Side-chain substitutions in a nanobody against the relaxase TraA

The site on the Ti-type conjugative transfer relaxase TraA of Sphingobium yanoikuyae posed a mixed chemical problem. Its largely helical surface set charged and polar side chains, which are costly to bury without partners, beside small and aliphatic ones. All structures and changes in binding described here were computed, and none was measured.

Target sequence: MKGGIHRISSDRFIADWQSSDSQRQALSRSGDHNASGKVREAMAGMAKGLERDPQLESLLRNRTQELGLSSQSGQSLSQDLQRHLGRSLGRGLGL

Starting nanobody: QVQLVESGGGLVQAGGSLRLSCAASGFTGSIFYGYWYRQAPGKEREWVAAILTLIGFTRYADSVKGRFTISRDNAKNTVYLQMNSLKPEDTAVYYCNVQILRRGGSLEDYWGQGTQVTVSA

Structure prediction before any mutation:
Amino acid sequence: MKGGIHRISSDRFIADWQSSDSQRQALSRSGDHNASGKVREAMAGMAKGLERDPQLESLLRNRTQELGLSSQSGQSLSQDLQRHLGRSLGRGLGL
Amino acid sequence: QVQLVESGGGLVQAGGSLRLSCAASGFTGSIFYGYWYRQAPGKEREWVAAILTLIGFTRYADSVKGRFTISRDNAKNTVYLQMNSLKPEDTAVYYCNVQILRRGGSLEDYWGQGTQVTVSA
Repeated sequence: MKGGIHRISSDRFIADWQSSDSQRQALSRSGDHNASGKVREAMAGMAKGLERDPQLESLLRNRTQELGLSSQSGQSLSQDLQRHLGRSLGRGLGL
Repeated sequence: QVQLVESGGGLVQAGGSLRLSCAASGFTGSIFYGYWYRQAPGKEREWVAAILTLIGFTRYADSVKGRFTISRDNAKNTVYLQMNSLKPEDTAVYYCNVQILRRGGSLEDYWGQGTQVTVSA
């Protein structure tokens, strides 16, 4: 009832994102690509969830640096976060 | 229908231990994060611990670090809280909260009804 507070707070989202991202990268550096990939998939789920939570998404737009994002033009936060996950795979030249 | 069943609460003397369980059922998919929160009388609900269930990575509130351990059994869709070295200030209703990752990538939060933990001096 009062707790109808099933809404994920922006602080919790950021803490979970930062911890998961750090663990994902550490697993990749240690060669455990299977586990790293599973964490990345779950983090993509976190990002996709913002498409159905506009209040959380709005709060997070003021804190994108804490999520590891640079400024991006015209894209949803979900898309920016998912792109961030792809970037850490080192796929682009000029890395 | 998703159901969370919490158990393991009770009365214990300071310095004692309790183990809480939170069994989740009624869904297809998996728990992504498990959490424990607590609420003492007259206070706001506060976060206690979190676990990223895929790999077992854990985080704790400063007030419980070193005394509490969150864990999980993914085969049983169950999250646990082992509470050691309990203090009277740990007295609260403890709530399980889980994020369930559904097909299609959506995350849904579910809360248990709570279990009372009382630590006597």

Numbering is sequential along each chain rather than by an antibody scheme. Residues belong to the nanobody unless assigned to the target. Each design was built on, and compared with, the running best.

1. The first design changed Tyr33 to Ile in CDR1 and Asp109 to Glu in CDR3. Tyr33 had packed against target Asp16 and hydrogen-bonded to its backbone and to target Ser20; Asp109 had formed a salt bridge with target Arg12. The pair was predicted to be beneficial and was carried forward. Ile33 kept only the packing, Glu109 kept the bridge, and the Ile55 backbone gained a hydrogen bond to target Gln23. The tyrosine's hydrogen bonds therefore appeared dispensable.

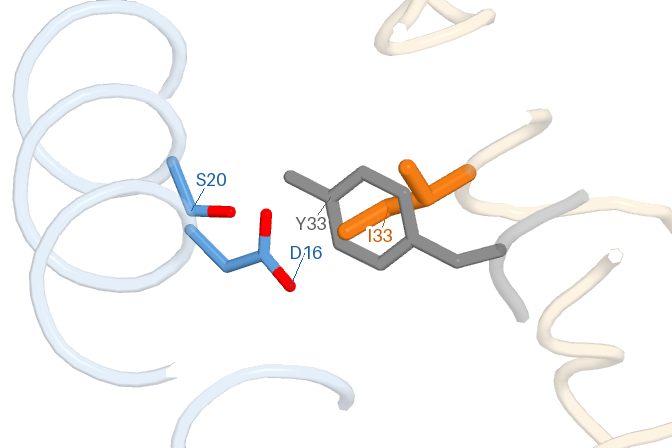
Tyr33 to Ile near target Asp16 and Ser20, with the old side chain gray, the new one orange and target residues blue. The close-ups each come from a single predicted structure, whose polar contacts are dashed; some don't hold up in repeat predictions, and the text doesn't count them.

2. Gly56 to Ala in CDR2 was combined with Asn97 to Asp in CDR3. Gly56 had grazed target Gln23, and Asn97 had hydrogen-bonded to target Arg12. The design ranked far worse and could not be placed confidently. A second carboxylate near Glu109 may have been unfavorable, or the loop may have needed glycine's flexibility.

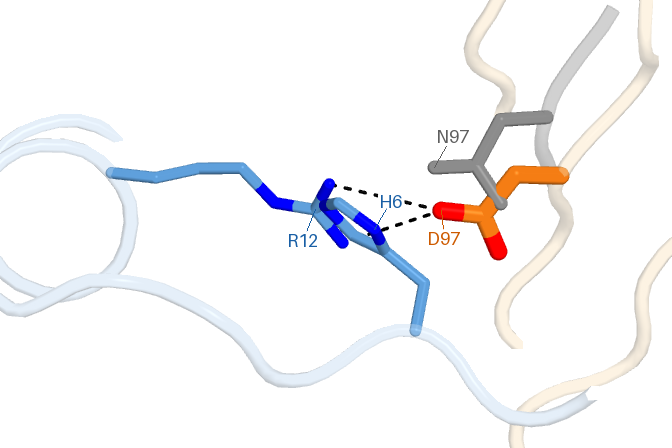
Asn97 to Asp, with target His6 and Arg12.

3. Tyr35 to Phe in CDR1 accompanied Leu52 to Val in CDR2. Tyr35 had packed against and hydrogen-bonded to target Arg12 and Asp16, while Leu52 lay against target Ser19, Ser20 and Gln23. The calculation strongly disfavored the pair and gave no reliable complex. Losing the hydroxyl plausibly left buried charges short of a partner, although the shorter valine may have contributed.

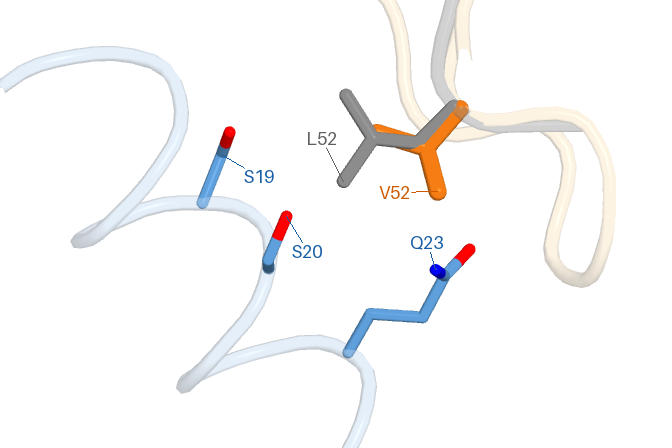
Leu52 to Val, overlaid on the earlier pose, with target Ser19, Ser20 and Gln23.

4. Both substitutions lay in CDR2: Leu52 to Tyr, against the same target serines and glutamine, and Arg59 to Lys, where arginine had covered target Ala15 and formed a salt bridge with target Asp16. This design ranked much lower. Tyr52 hydrogen-bonded to target Asp16, but Lys59 bonded to target Ser19 instead of forming the bridge. Leu54 gained packing on target Val39, and Leu107 lost it on target Ala42. The missing salt bridge was a plausible cause.

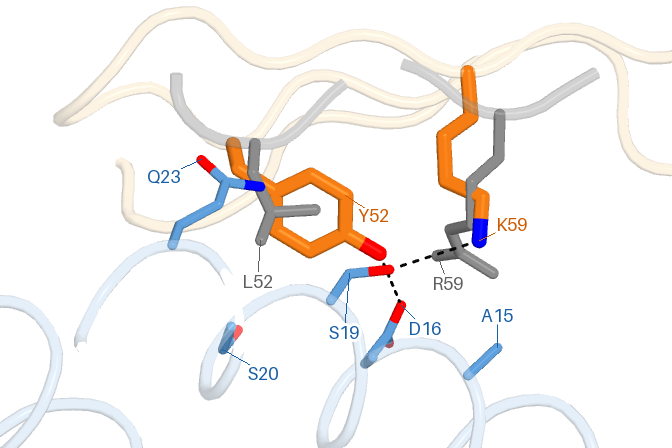
Leu52 to Tyr and Arg59 to Lys, with target Ala15, Asp16, Ser19, Ser20 and Gln23.

5. Leu52 to Tyr was tried again, now with Phe57 to Leu in CDR2, where the ring had rested on target Ser19. The design was superior by the score and became the running best. Tyr52 hydrogen-bonded to target Asp16 and packed against it, Ser19 and Gln23; Leu57 retained the serine contact. This suggested that Lys59 had caused the preceding loss, unless Tyr52 needed a smaller neighbor at 57.

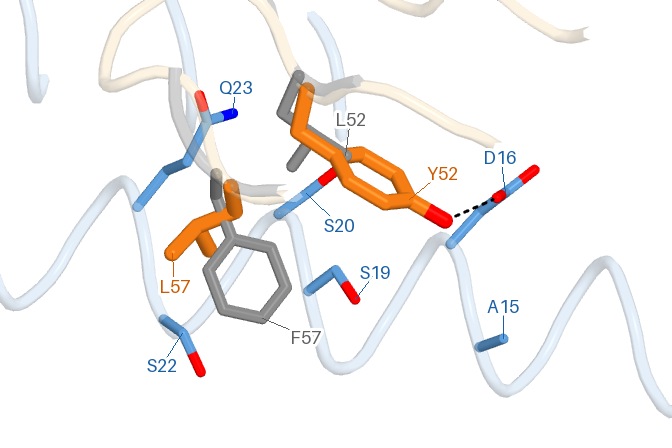
Leu52 to Tyr and Phe57 to Leu, with target Asp16, Ser19, Gln23 and nearby residues.

6. In CDR1, Phe32 to Ala was paired with Tyr35 to Trp. Phe32 had packed on target Ser20, Val39 and Ala42, and Tyr35 had engaged target Arg12 and Asp16. The change was predicted to be strongly deleterious, leaving the binding mode uncertain. Alanine probably left a cavity, and the bulky indole could not be expected to reproduce the hydroxyl's bonds.

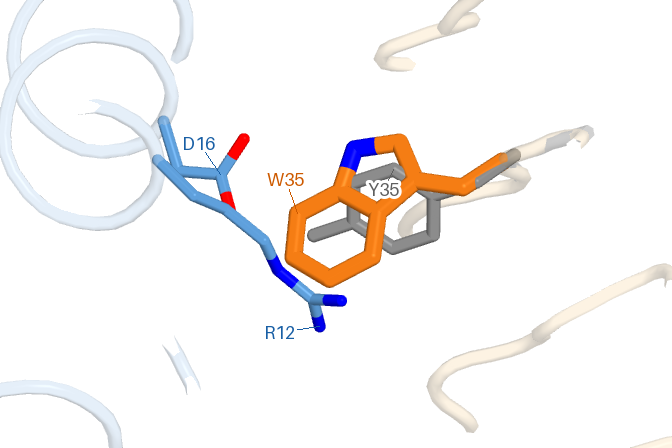
Tyr35 to Trp, overlaid on the earlier pose, with target Arg12 and Asp16.

7. The next design carried Tyr52 to Arg and, in CDR3, Gly105 to Leu. Tyr52 had hydrogen-bonded to target Asp16, and the Gly105 backbone to target Glu41. It ranked far lower, without a dependable pose. Arginine could in principle pair with the aspartate, but may have been repelled by Arg59; leucine may also have strained the loop.

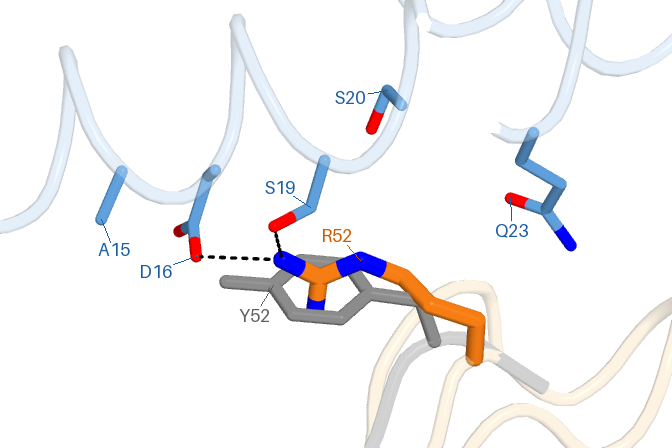
Tyr52 to Arg, with target Asp16, Ser19, Gln23 and nearby residues.

8. Tyr52 to Ile replaced the ring lying on target Asp16, Ser19 and Gln23, while Ile55 to Leu altered a CDR2 residue touching target Gln23 and Leu27. The result was markedly inferior by the score. Leu55 preserved its predecessor's contacts, whereas Ile52 reached only target Ser19, pointing to position 52 as the likelier cause.

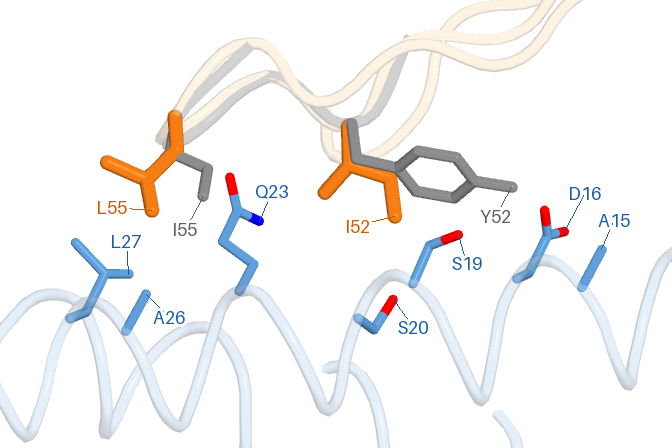
Tyr52 to Ile and Ile55 to Leu, with target Asp16, Ser19, Gln23, Leu27 and nearby residues.

9. Phe32 to Thr and Tyr52 to Leu removed the rings that had contacted target Val39 and Ala42, and target Asp16, respectively. The calculation heavily disfavored this design and did not settle on a complex. Because earlier designs had docked with Leu52, the small, polar threonine was suspected, though its effect was not isolated.

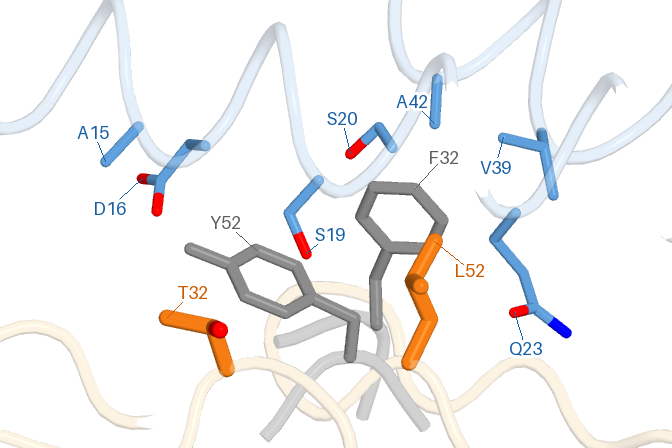
Tyr52 to Leu and Phe32 to Thr, with target Asp16, Val39, Ala42 and nearby residues.

10. Leu54 to Phe in CDR2 was joined by Glu108 to Trp in CDR3. Leu54 had packed on target Leu27, Ala35 and Val39, with its backbone bonded to target Gln23; Glu108 had no persistent contact. The design ranked higher, and both substitutions were retained. Phe54 kept those interactions and also reached target Lys38, while Trp108 made no lasting contact and Trp111 lost its contact with target Met1. Fuller coverage of the hydrophobic patch was a plausible explanation, but an indirect effect of Trp108 could not be excluded.

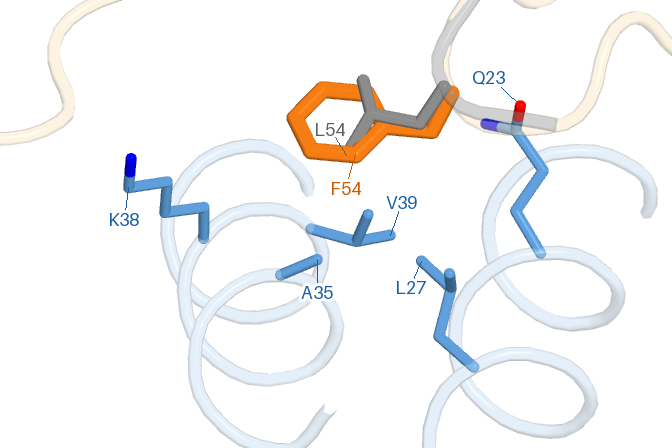
Leu54 to Phe, with target Gln23, Leu27, Ala35, Lys38 and Val39.

11. Phe32 to Leu and, in CDR3, Leu101 to Ile altered residues that had both packed on target Ala42. The pair ranked much worse. Each new side chain only brushed that alanine; Tyr35 also lost its packing on target Asp16, and Arg59 its salt bridge. Shape evidently mattered as well as hydrophobicity, and poorer packing here may have shifted the wider interface.

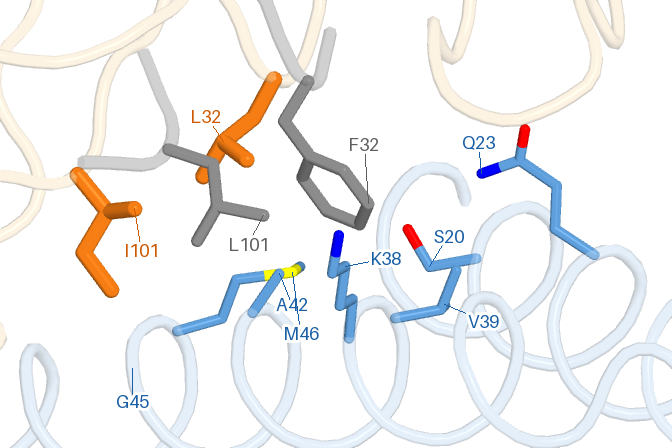
Phe32 to Leu and Leu101 to Ile, with target Val39, Ala42 and nearby residues.

12. Tyr35 to Asp and Tyr52 to Lys replaced the tyrosines hydrogen-bonded to target Asp16, the former also bonded to target Arg12. A large deleterious effect was predicted, and no credible pose emerged. Although the new charges nominally complemented the site, they probably could not replace the rings' packing or repay the cost of shedding water.

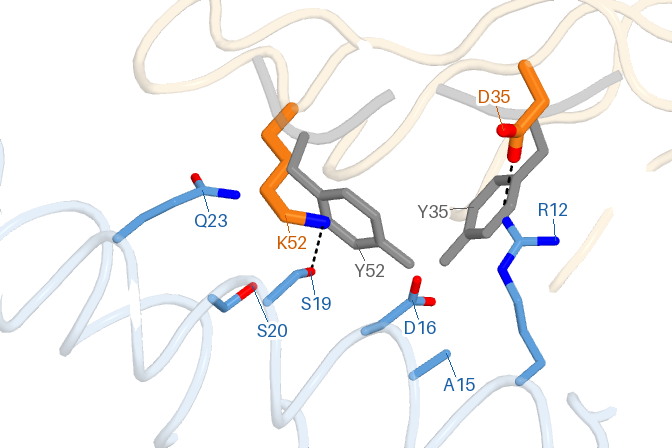
Tyr52 to Lys and Tyr35 to Asp, with target Arg12, Asp16 and nearby residues.

13. Ile33 to Lys changed a residue packed on target Asp16, and Asn97 to Leu changed a hydrogen-bond partner of target Arg12. The design was far inferior by the score, with its placement unresolved. Leucine could not supply the amide's bond, and lysine may have crowded the groups already surrounding the aspartate.

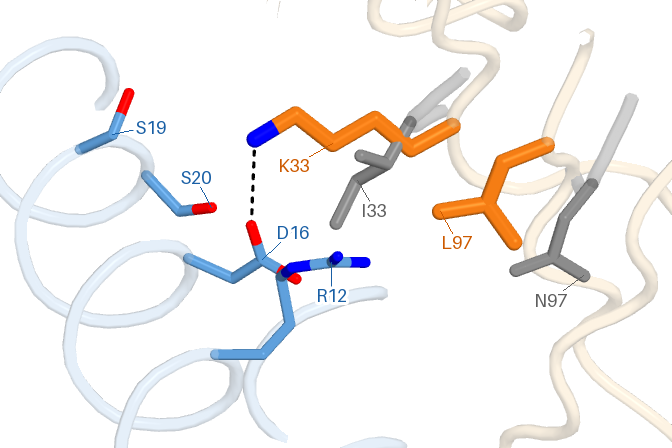
Ile33 to Lys and Asn97 to Leu, with target Arg12, Asp16, Ser19 and Ser20.

14. Phe54 to Leu, on the patch around target Leu27 and Val39, was combined with Arg59 to Leu, at the salt bridge to target Asp16. This design ranked far lower and yielded no trustworthy complex. Leu54 had been tolerated before, so loss of the arginine was the more probable cause.

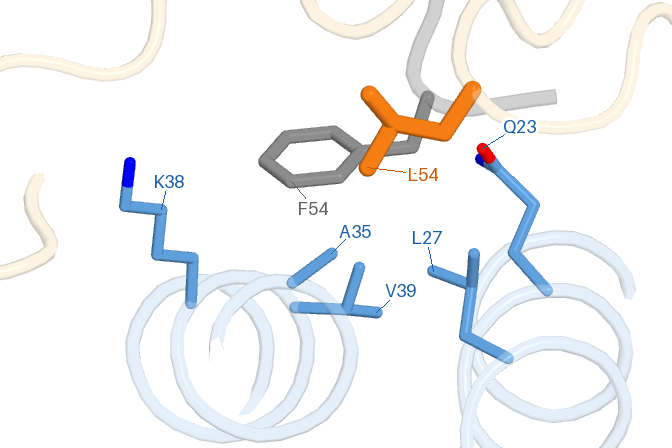
Phe54 to Leu, with target Gln23, Leu27, Ala35, Lys38 and Val39.

15. Tyr52 to Leu and Glu109 to His replaced partners of target Asp16 and Arg12, respectively. The combination was strongly disfavored by the calculation, and its docking was uncertain. Histidine offers no negative charge to an arginine, so both target charges presumably lost support at once.

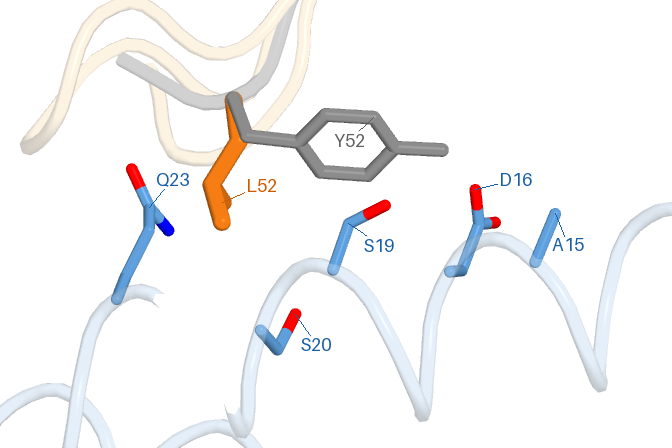
Tyr52 to Leu, overlaid on the earlier pose, with target Asp16, Ser19, Gln23 and nearby residues.

16. Tyr52 to Thr was paired with Gly105 to Asn. The tyrosine had bonded to target Asp16, and the glycine now only skimmed target Glu41 and Ala42. The design ranked worse. Thr52 hydrogen-bonded to target Gln23 and Asn105 packed on target Glu41, which apparently compensated only partly for the tyrosine's lost interactions.

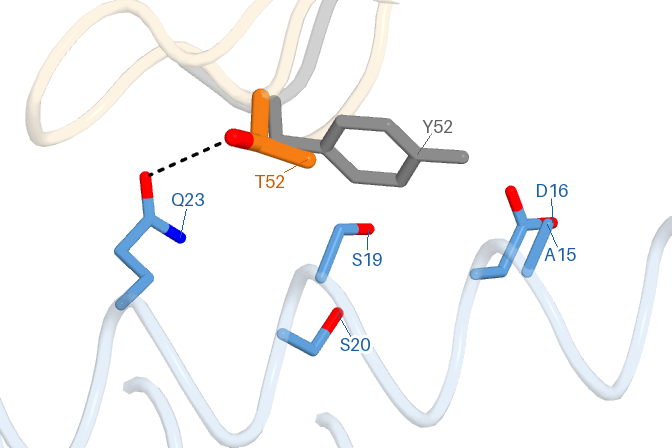
Tyr52 to Thr, with target Asp16, Gln23 and nearby residues.

17. Tyr35 to Lys and Arg59 to Ser both altered polar partners of target Asp16. The change was predicted to be highly deleterious, and no convincing pose was obtained. Serine was probably too short to reach the aspartate, and lysine would have brought a like charge close to target Arg12.

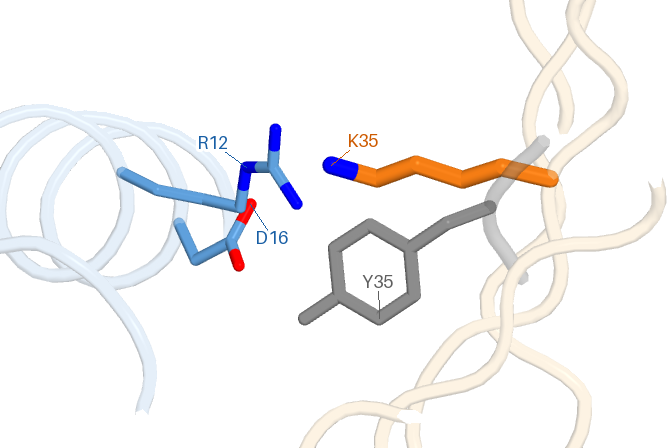
Tyr35 to Lys, with target Arg12 and Asp16.

18. In CDR3, Leu101 to Asn replaced a residue packed on target Ala42, and Gly105 to Ser one lightly touching target Glu41 and Ala42. The design ranked much lower and lacked a well-defined complex. Since a pose had survived with polar Asn105, the loss of leucine's nonpolar packing seemed the likelier cause.

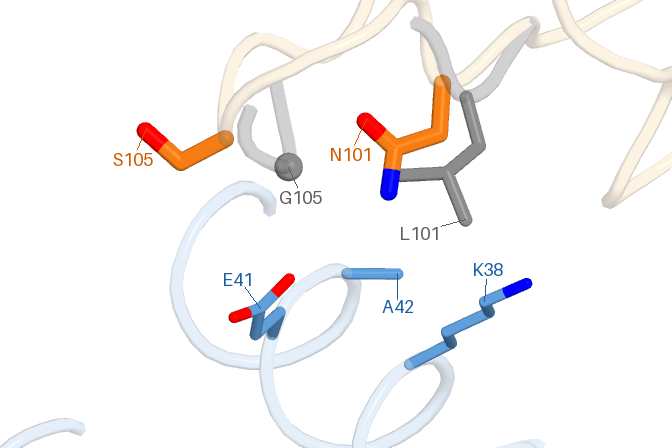
Leu101 to Asn and Gly105 to Ser, overlaid on the earlier pose, with target Lys38, Glu41 and Ala42.

Design 10 was the best overall, ranking far better than the start with a confidently predicted interface. It carried Tyr33 to Ile, Leu52 to Tyr, Leu54 to Phe, Phe57 to Leu, Glu108 to Trp and Asp109 to Glu.

Final nanobody: QVQLVESGGGLVQAGGSLRLSCAASGFTGSIFIGYWYRQAPGKEREWVAAIYTFIGLTRYADSVKGRFTISRDNAKNTVYLQMNSLKPEDTAVYYCNVQILRRGGSLWEYWGQGTQVTVSA

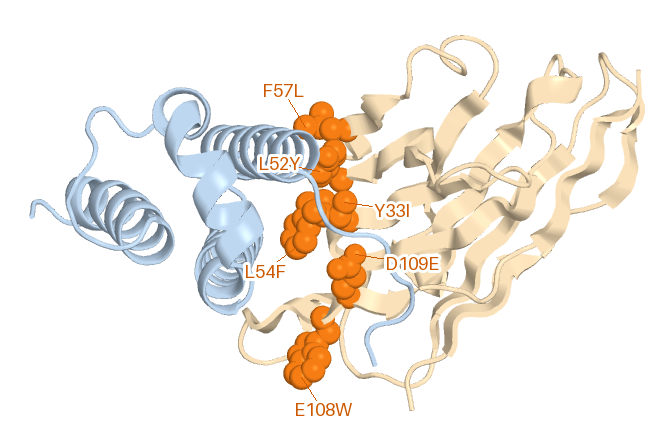
The final complex, with the target pale blue, the nanobody pale orange and side chains differing from the start as orange spheres.

Substitutions were made in pairs, so preferences at single positions remained inferences. The predictions favored precise polar partners for the target's central charges: Tyr35, framework Tyr37, Asn97 and an acid at 109 for target Arg12, and Tyr35, Tyr52 and Arg59 for target Asp16, with nonpolar Ile33 packed alongside. Elsewhere they favored well-fitted hydrophobic side chains: Phe32, Leu101 and Leu107 around target Ala42, Phe54 and Ile55 around target Leu27, and Leu57 on target Ser19. They argued against shrinking Phe32, replacing Tyr35, Tyr52, Arg59, Asn97 or Leu101 even with similar residues, and adding charges merely because an opposite charge lay nearby.